# Reading mutations in a minibinder for an HPF/RaiA family protein

The target is an HPF/RaiA family ribosome-associated protein from Cytophagaceae.

Target sequence: MKVTIQTPGFIAGKALIDYVQGHVAGLSVTNDRILEAQVVLKLVKSDTGENKVCEVRLVVPGNDLFAQKQHHTFENAVLHCIDALKQQASRWKQLHDPGRYRGAIPGI

Starting minibinder: QTMFDRLLDLFEEVSKPMSPEERMHLGGLLANENGGSAYNPNEDFSPEEKEIIARHKKIFAAMKAKAAQ

Predicted starting complex, target first:
């Protein structure tokens, strides 16, 4: 899986880059159908002080999955993106690999 | 408007005469505000870059003082 990270307007340190790459790469451990992850880290205005935005786009065959989360730190924004994308990727996999669950007859 | 929001406005003004590389380093200092470790210049950069970063830290401190009013 190819991972790209963009940080418009600032240089992100190695520790943050490694943190993001590690967590995003973890998505491919349970879903080998993900071709690419495109991450953008942004600084925004916020009335609540949540000035850090993470956007993650996962490229899967025939479609893209997307999450955008805003938090006080990029680390937390990334984690919330990962949680949202795990749910989307699981649902996408069920819809595009029906033999594992659609072969089961519901009920009795 | 939060102090961070005022810093974003000051960043746009202060960074206008800077080169793209200089803006990116000043943006790194801004990214560290309100917690986290988004920018680690002492660990990540060469001695030449550290001297430029020290200058930007002084500029950023002045921006923070202005934004706190």
């Amino acid at each position: 899986m190819k991972v790209t990270i963009q940080t418009p307007g600032f240089i992100a340190g190695k520790a943050l880059i490694d943190y993001v790459q590690g967590h995003v790469a973890g998505l491919s451990v349970t879903n080998d159908r993900i071709l690419e992850a495109q991450v953008v880290l942004k600084l925004v205005k916020s009335d609540t002080g949540e000035n850090k935005v993470c956007e993650v786009r996962l490229v899967v065959p025939g479609n893209d999955l997307f999450a955008q989360k805003q938090h006080h730190t990029f680390e937390n924004a990334v984690l919330h993106c990962i949680d949202a994308l795990k749910q989307q990727a699981s649902r996408w996999k069920q819809l595009h690999d029906p033999g594992r669950y659609r072969g089961a007859i519901p009920g009795i | 408007q939060t102090m961070f929001d005022r810093l974003l406005d000051l960043f746009e003004e202060v960074s206008k005469p800077m080169s793209p590389e200089e803006r990116m380093h000043l943006g790194g200092l801004l990214a560290n505000e309100n917690g986290g470790s988004a920018y680690n210049p002492n660990e990540d950069f060469s001695p030449e870059e550290k001297e430029i970063i020290a200058r930007h830290k002084k500029i950023f401190a002045a921006m923070k003082a202005k934004a706190a009013q």

All structures and binding effects described here are predicted by computer, and none is measured in an experiment.

## 1. F4Q

Phe4, in the binder's first helix, rests against the target's Asn51. With glutamine there, the mutant is predicted to bind worse, so the starting design remains the parent. Gln4 only grazes Asn51, and the binder's Asp5 loses its hydrogen bond to that residue. Glutamine probably covers this surface less well than a broad aromatic ring.

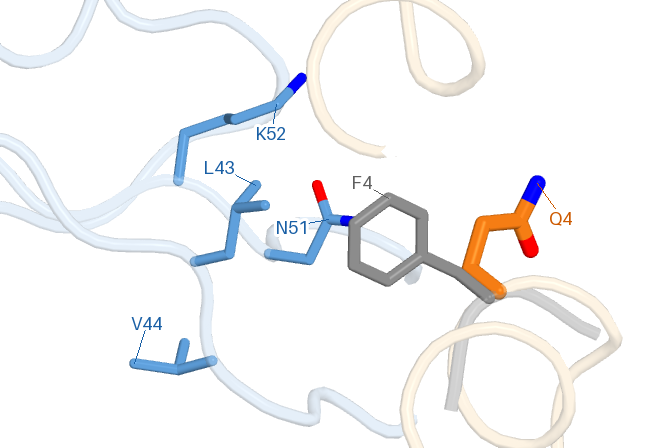
F4Q near target Leu43, Val44, Asn51 and Lys52, with the old side chain gray, the new one orange and target residues blue. The close-ups each come from a single predicted structure, whose polar contacts are dashed; the discussion ignores those that don't recur across predictions.

## 2. G28L

The binder's Gly28, in the second helix, lies just within reach of the target's Phe10 and Ile11. Computed binding goes down with leucine, and the mutation is dropped. Leu28 does meet Ile11, but the binder's Tyr39 loses that residue and its Ala38 leaves target Phe74. The added side chain may crowd a spot where glycine allows a close approach.

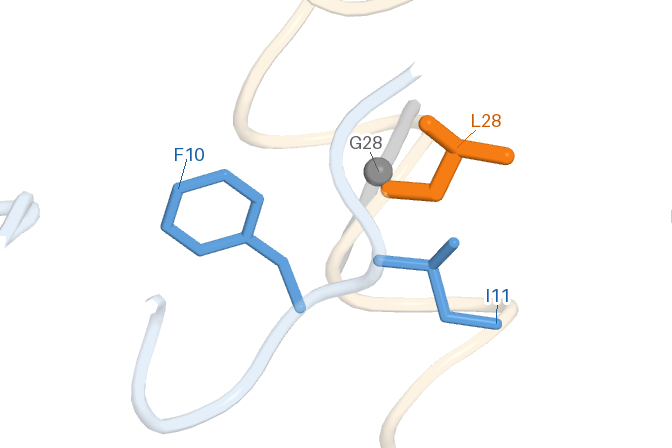
G28L beside target Phe10 and Ile11.

## 3. F45Y

Phe45 sits in a binder loop and leans on the target's Ile11. Adding a hydroxyl gives a far better predicted binder, which becomes the parent.

Tyr45 itself hardly reaches Ile11. Elsewhere, binder Asn34 gains a hydrogen bond to the backbone of target Gly49, and the backbone of binder Gly35 gains one to target Lys52. Binder Glu43 takes over from Asp44 in bonding to the target's Lys14 backbone, while binder Ser37 lets go of target Glu75. Tyrosine may settle the loop in a more favorable shape, though its own contacts do not explain the gain.

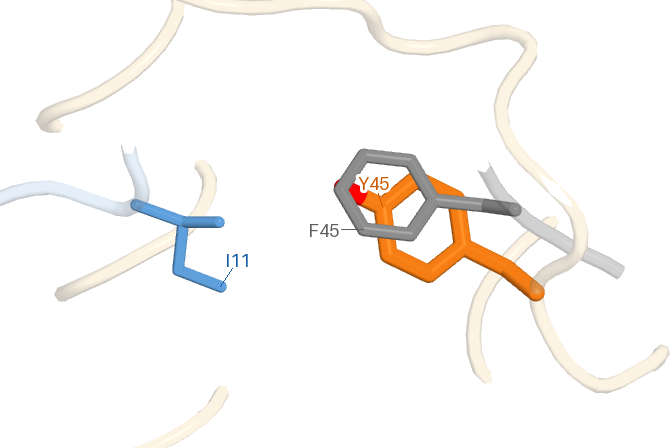
F45Y beside target Ile11.

## 4. E21R

Glu21, in the binder's second helix, has no lasting contact with the target. The arginine mutant is predicted to bind better and is carried forward. Arg21 reaches the target's Ile11, although the hydrogen bonds just gained by binder Asn34 and Gly35 disappear. Arginine's long hydrocarbon stem can lie against a nonpolar side chain, which may help here. The charge reversal could also matter, but no new salt bridge to the target appears.

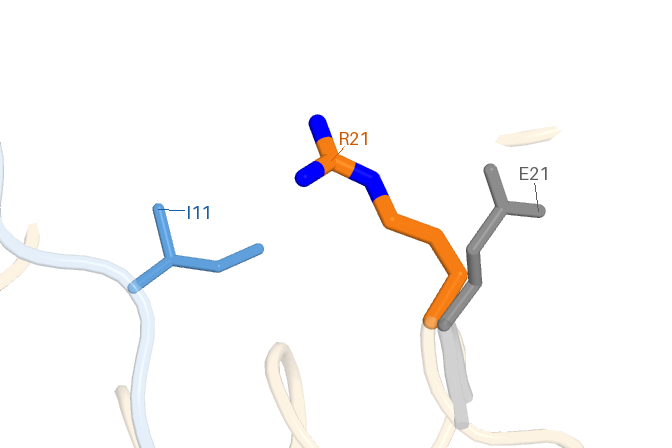
E21R beside target Ile11.

## 5. M24Q

Met24, in the binder's second helix, covers the target's Gly9, Phe10 and Ile11 and forms a backbone-to-backbone hydrogen bond with Ile11. Computed binding stays about the same with glutamine, so the parent is kept. Gln24 gives up Gly9 but retains the other contacts. The backbone bond needs no particular side chain, and glutamine's similar length seems to preserve enough of the packing.

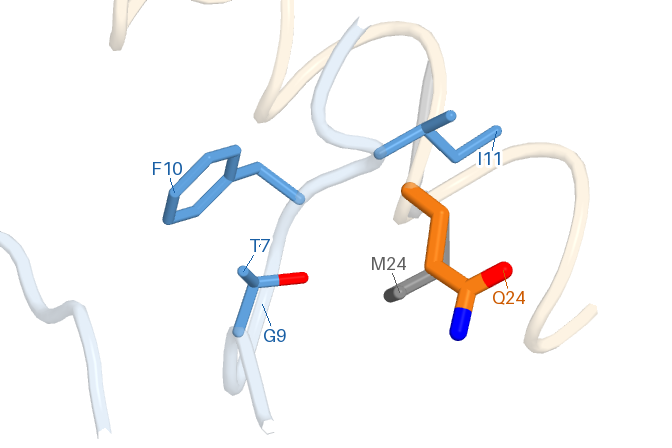
M24Q with target Thr7, Gly9, Phe10 and Ile11.

## 6. Y45I

The binder's loop residue Tyr45, which only brushes target Ile11, becomes isoleucine. This mutant is predicted to bind far worse and is discarded. It cannot be placed reliably on the target, so there are no new contacts to interpret. Since tyrosine outperforms both phenylalanine and isoleucine, the ring and hydroxyl together may support the loop. A residue can matter greatly while making little direct contact.

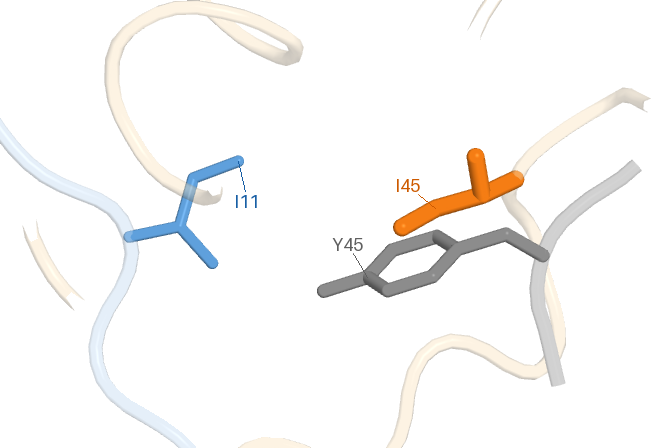
Y45I beside target Ile11, with the mutant laid onto the parent's pose.

## 7. M3L and L8Y

Both mutations fall in the binder's first helix, where Met3 makes no consistent target contact and Leu8 lies against the target's Val44 and Lys45. Together they leave computed binding essentially unchanged, and neither is adopted. Leu3 also stays clear of the target, while Tyr8 trades Val44 for target Leu43 and keeps Lys45. The ring appears to exchange one nonpolar neighbor for another of similar value.

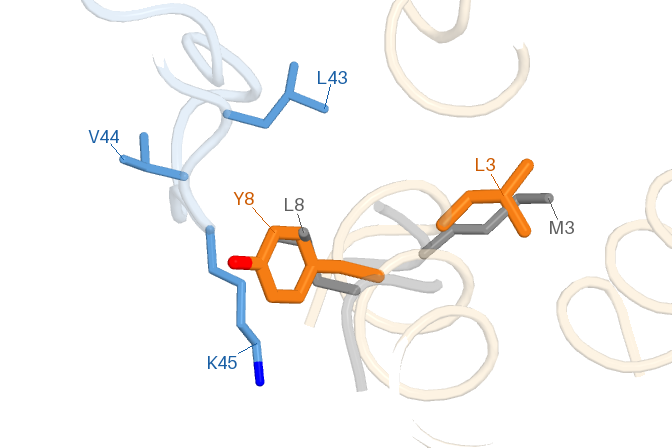
L8Y and M3L, shown with target Leu43, Val44 and Lys45.

## 8. L8Y

Here binder Leu8, next to target Val44 and Lys45, becomes tyrosine on its own. The mutant is predicted to bind about as well as the parent, which stays in place. Tyr8 again meets target Leu43 and Lys45, and binder Asn34 loses its hydrogen bond to target Asn51. Comparison with the previous mutant suggests that M3L has little effect either.

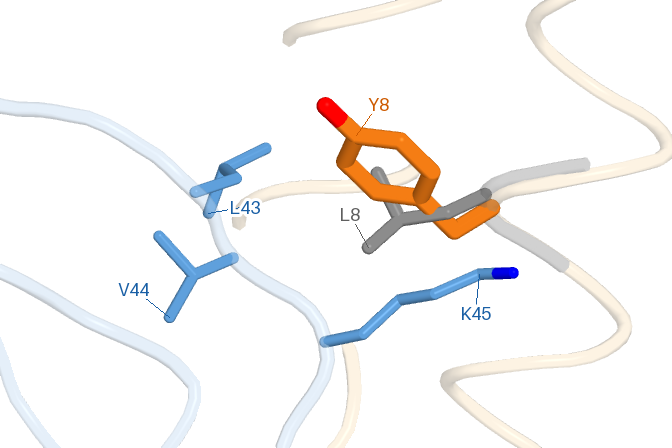
L8Y with target Leu43, Val44 and Lys45.

## 9. F4P

Proline replaces the binder's Phe4, removing the ring that lies against target Asn51. The result is a poorer predicted binder, and Phe4 stays. Pro4 scarcely reaches Asn51, and binder Leu8 loses contact with target Lys45. Proline can disturb a helix, but glutamine also lowers computed binding here, so the missing aromatic surface is the simpler explanation.

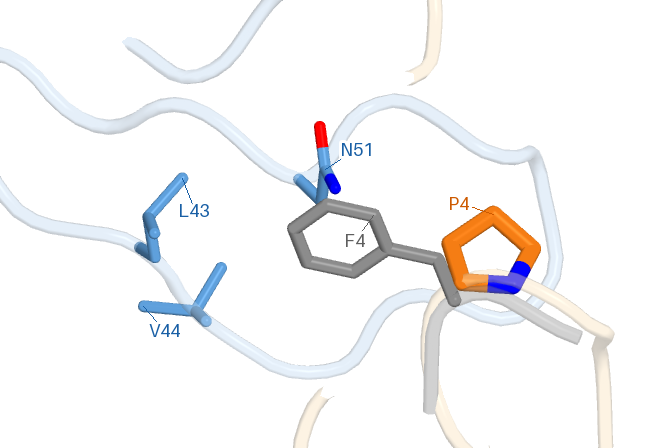
F4P near target Leu43, Val44 and Asn51.

## 10. D5E and N40H

Asp5, in the binder's first helix, touches target Lys45, hydrogen-bonds to the backbone of target Ser46 and sits near the like charge of target Asp47. The binder's loop residue Asn40 just skims target Gly13. With both mutated, computed binding goes down sharply, and the pair is rejected. No trustworthy model of the complex emerges. Longer glutamate might misplace the hydrogen bond, or histidine might crowd the loop, but the two effects cannot be separated.

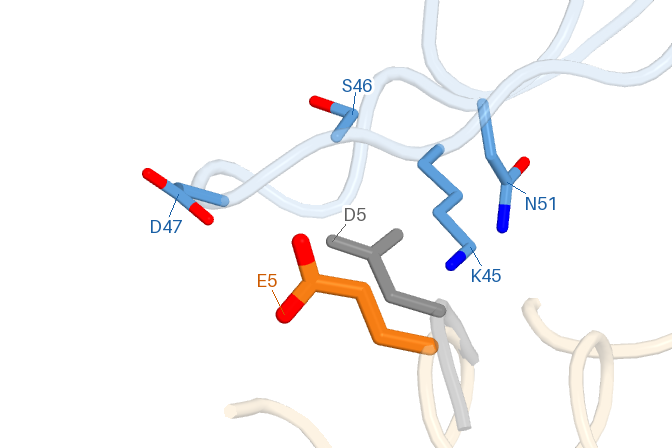
D5E with target Lys45, Ser46, Asp47 and Asn51.

## 11. L8I

Binder Leu8, against the target's Val44 and Lys45, is swapped for its isomer isoleucine. Predicted binding holds level, and the parent keeps leucine. Ile8 touches the same target residues. Taken with the tyrosine mutant, this suggests that the site accepts largely nonpolar side chains of quite different shapes.

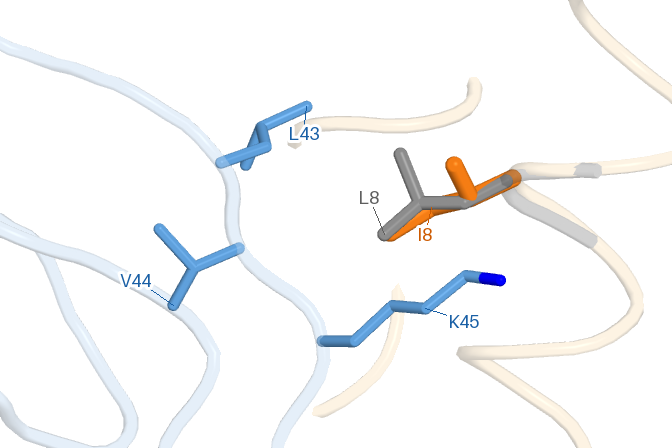
L8I with target Leu43, Val44 and Lys45.

## 12. E49D and H56Q

Glu49 and His56 lie in the binder's third helix, and neither is in regular contact with the target. The double mutant is predicted to bind better and becomes the parent.

Neither new residue engages the target, yet the interface shifts. Binder Phe4 gains target Leu43, binder Glu43 settles against target Gly13, and binder Asn34 switches its hydrogen bond from target Asn51 to the backbone of target Gly49. The binder's Arg21 loses target Ile11. An indirect effect through the binder's fold is plausible, but neither mutation can be credited alone.

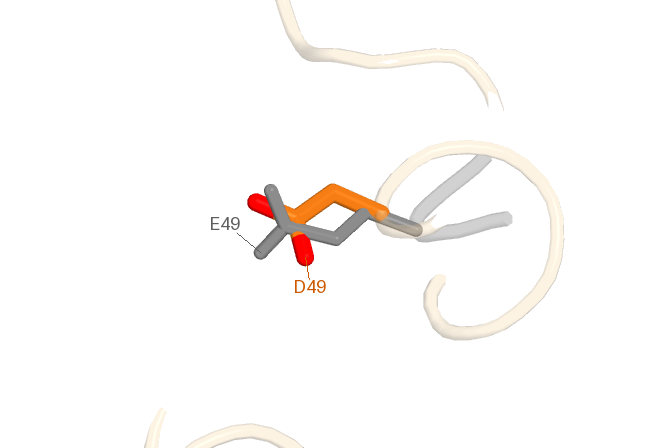
E49D, with no target residue close enough to be drawn.

## 13. H25Q

His25, in the binder's second helix, presses against the target's Ile11. Glutamine makes this a much poorer predicted binder, so histidine is retained. Gln25 still touches Ile11, but binder Glu43 loses both its contact with target Gly13 and its hydrogen bond to the target's Lys14 backbone. The histidine ring may help position the binder's loop in a way that flexible glutamine cannot.

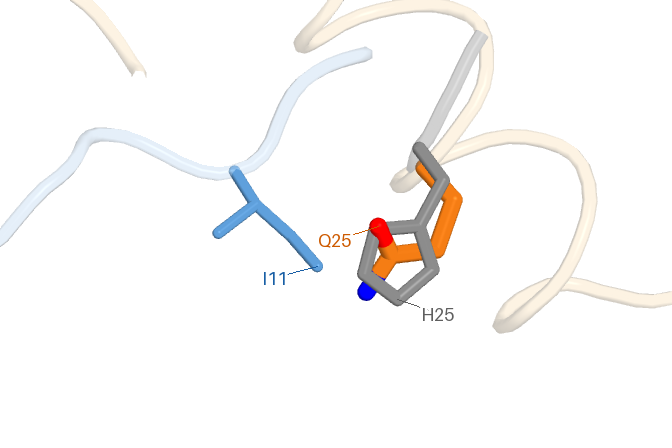
H25Q beside target Ile11.

## 14. F4D

In the current parent, Phe4 contacts both Leu43 and Asn51 of the target. Computed binding goes down when it becomes aspartate, and the parent stands. Asp4 makes only glancing contact with target Gly49 and Asn51, and binder Glu43 slips off target Gly13. Like glutamine and proline, aspartate is smaller than phenylalanine and probably leaves this patch poorly covered.

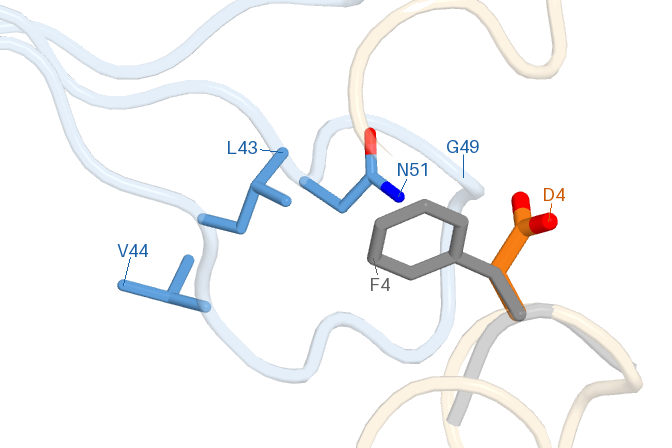
F4D with target Leu43, Val44, Gly49 and Asn51.

## 15. L8E and H25M

Binder Leu8 now lies against target Leu43 and Val44, while binder His25 contacts target Ile11. Mutating both yields a far poorer predicted binder, which is set aside. Its position on the target is too uncertain to read contacts from. Glutamate puts a charge beside nonpolar residues, and methionine removes the ring whose loss already appears costly in H25Q. Either or both could be responsible.

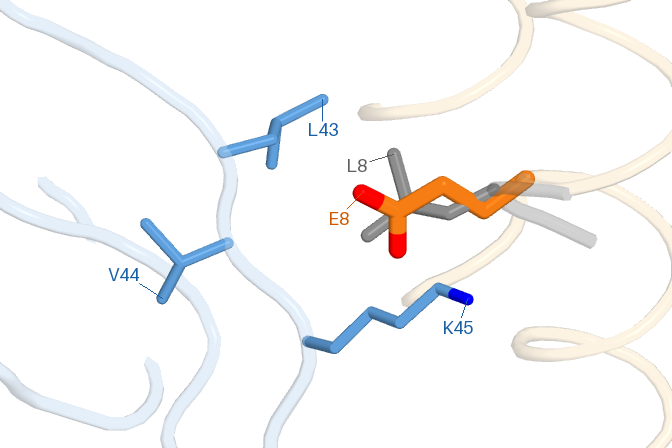
L8E with target Leu43, Val44 and Lys45.

## 16. M24Q and A38F

Binder Met24 spans target Gly9, Phe10 and Ile11, bonding to the Ile11 backbone. The binder's loop residue Ala38 touches target Phe74 and shares a backbone hydrogen bond with target Gly13. This mutant is predicted to bind much worse and is not kept. It has no dependable bound arrangement. M24Q alone is roughly neutral in an earlier parent, so suspicion falls on Phe38, whose ring may not fit where the backbones meet.

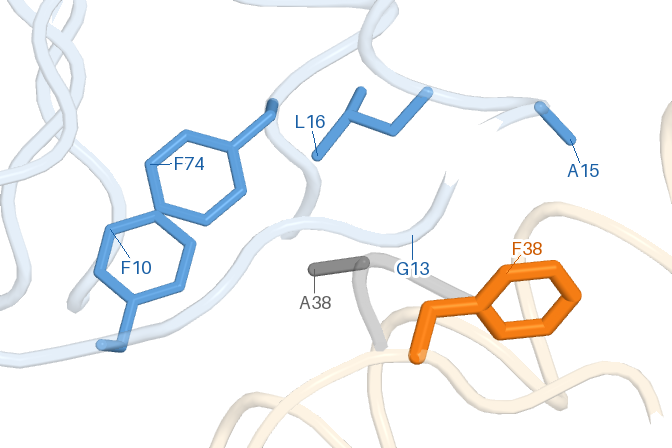
A38F with target Phe10, Gly13, Ala15, Leu16 and Phe74.

## 17. G28W

Tryptophan replaces the binder's Gly28, which lightly touches target Phe10 and Ile11. Computed binding goes down steeply, and glycine stays. Trp28 reaches target Ala12, Gly13 and Leu16, but established contacts give way. Binder Met24 leaves target Gly9, binder His25 leaves target Ile11, and the backbone of binder Glu33 loses its hydrogen bond to target Lys52. As with leucine, bulk here seems to cost more than its new contacts repay.

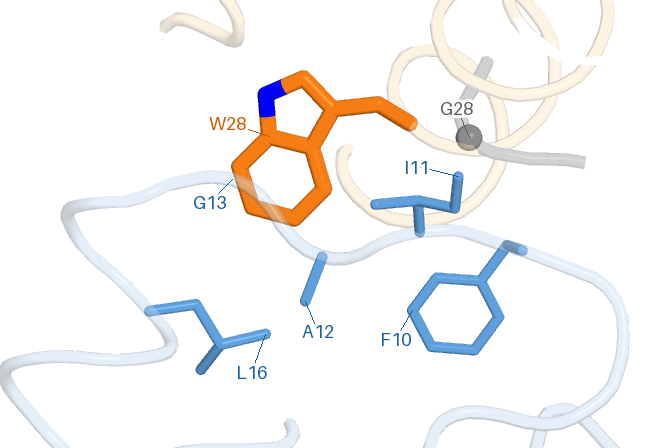
G28W with target Phe10, Ile11, Ala12, Gly13 and Leu16.

## The final design and what the target favors

The best design is mutant 12, carrying E21R, F45Y, E49D and H56Q. It is predicted to bind far better than the starting design, and its interface is modelled with confidence.

Final minibinder: QTMFDRLLDLFEEVSKPMSPRERMHLGGLLANENGGSAYNPNEDYSPEDKEIIARQKKIFAAMKAKAAQ

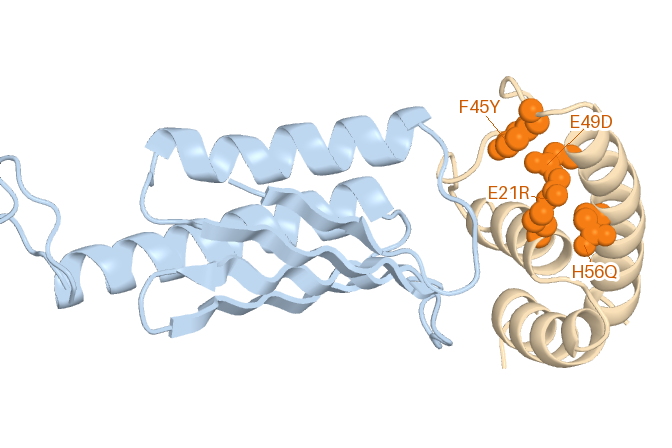
The final complex, with the target pale blue, the binder pale orange and side chains that differ from the start as orange spheres.

The predictions favor close coverage of the target loop around Phe10 and Ile11, supplied by the binder's Met24, His25, Ala31 and Tyr39. Histidine is preferred at binder position 25, while position 24 tolerates glutamine. Hydrogen bonds from binder Met24, Ala38 and Glu43 hold this loop by its backbone at Ile11, Gly13 and Lys14.

Around the target's Leu43, Val44 and Asn51, the predictions favor a large ring at binder position 4 and leucine, isoleucine or tyrosine at position 8. Binder Leu30 also covers Leu43, and binder Asp9 forms a salt bridge with target Lys45, though neither is tested by mutation.

Computed binding also benefits from residues with little or no final contact: the binder's Tyr45 most of all, then Arg21 and the Asp49 and Gln56 pair. The predictions argue against bulk at binder position 28 and probably 38, against smaller side chains at position 4, and against giving up the rings at positions 25 and 45.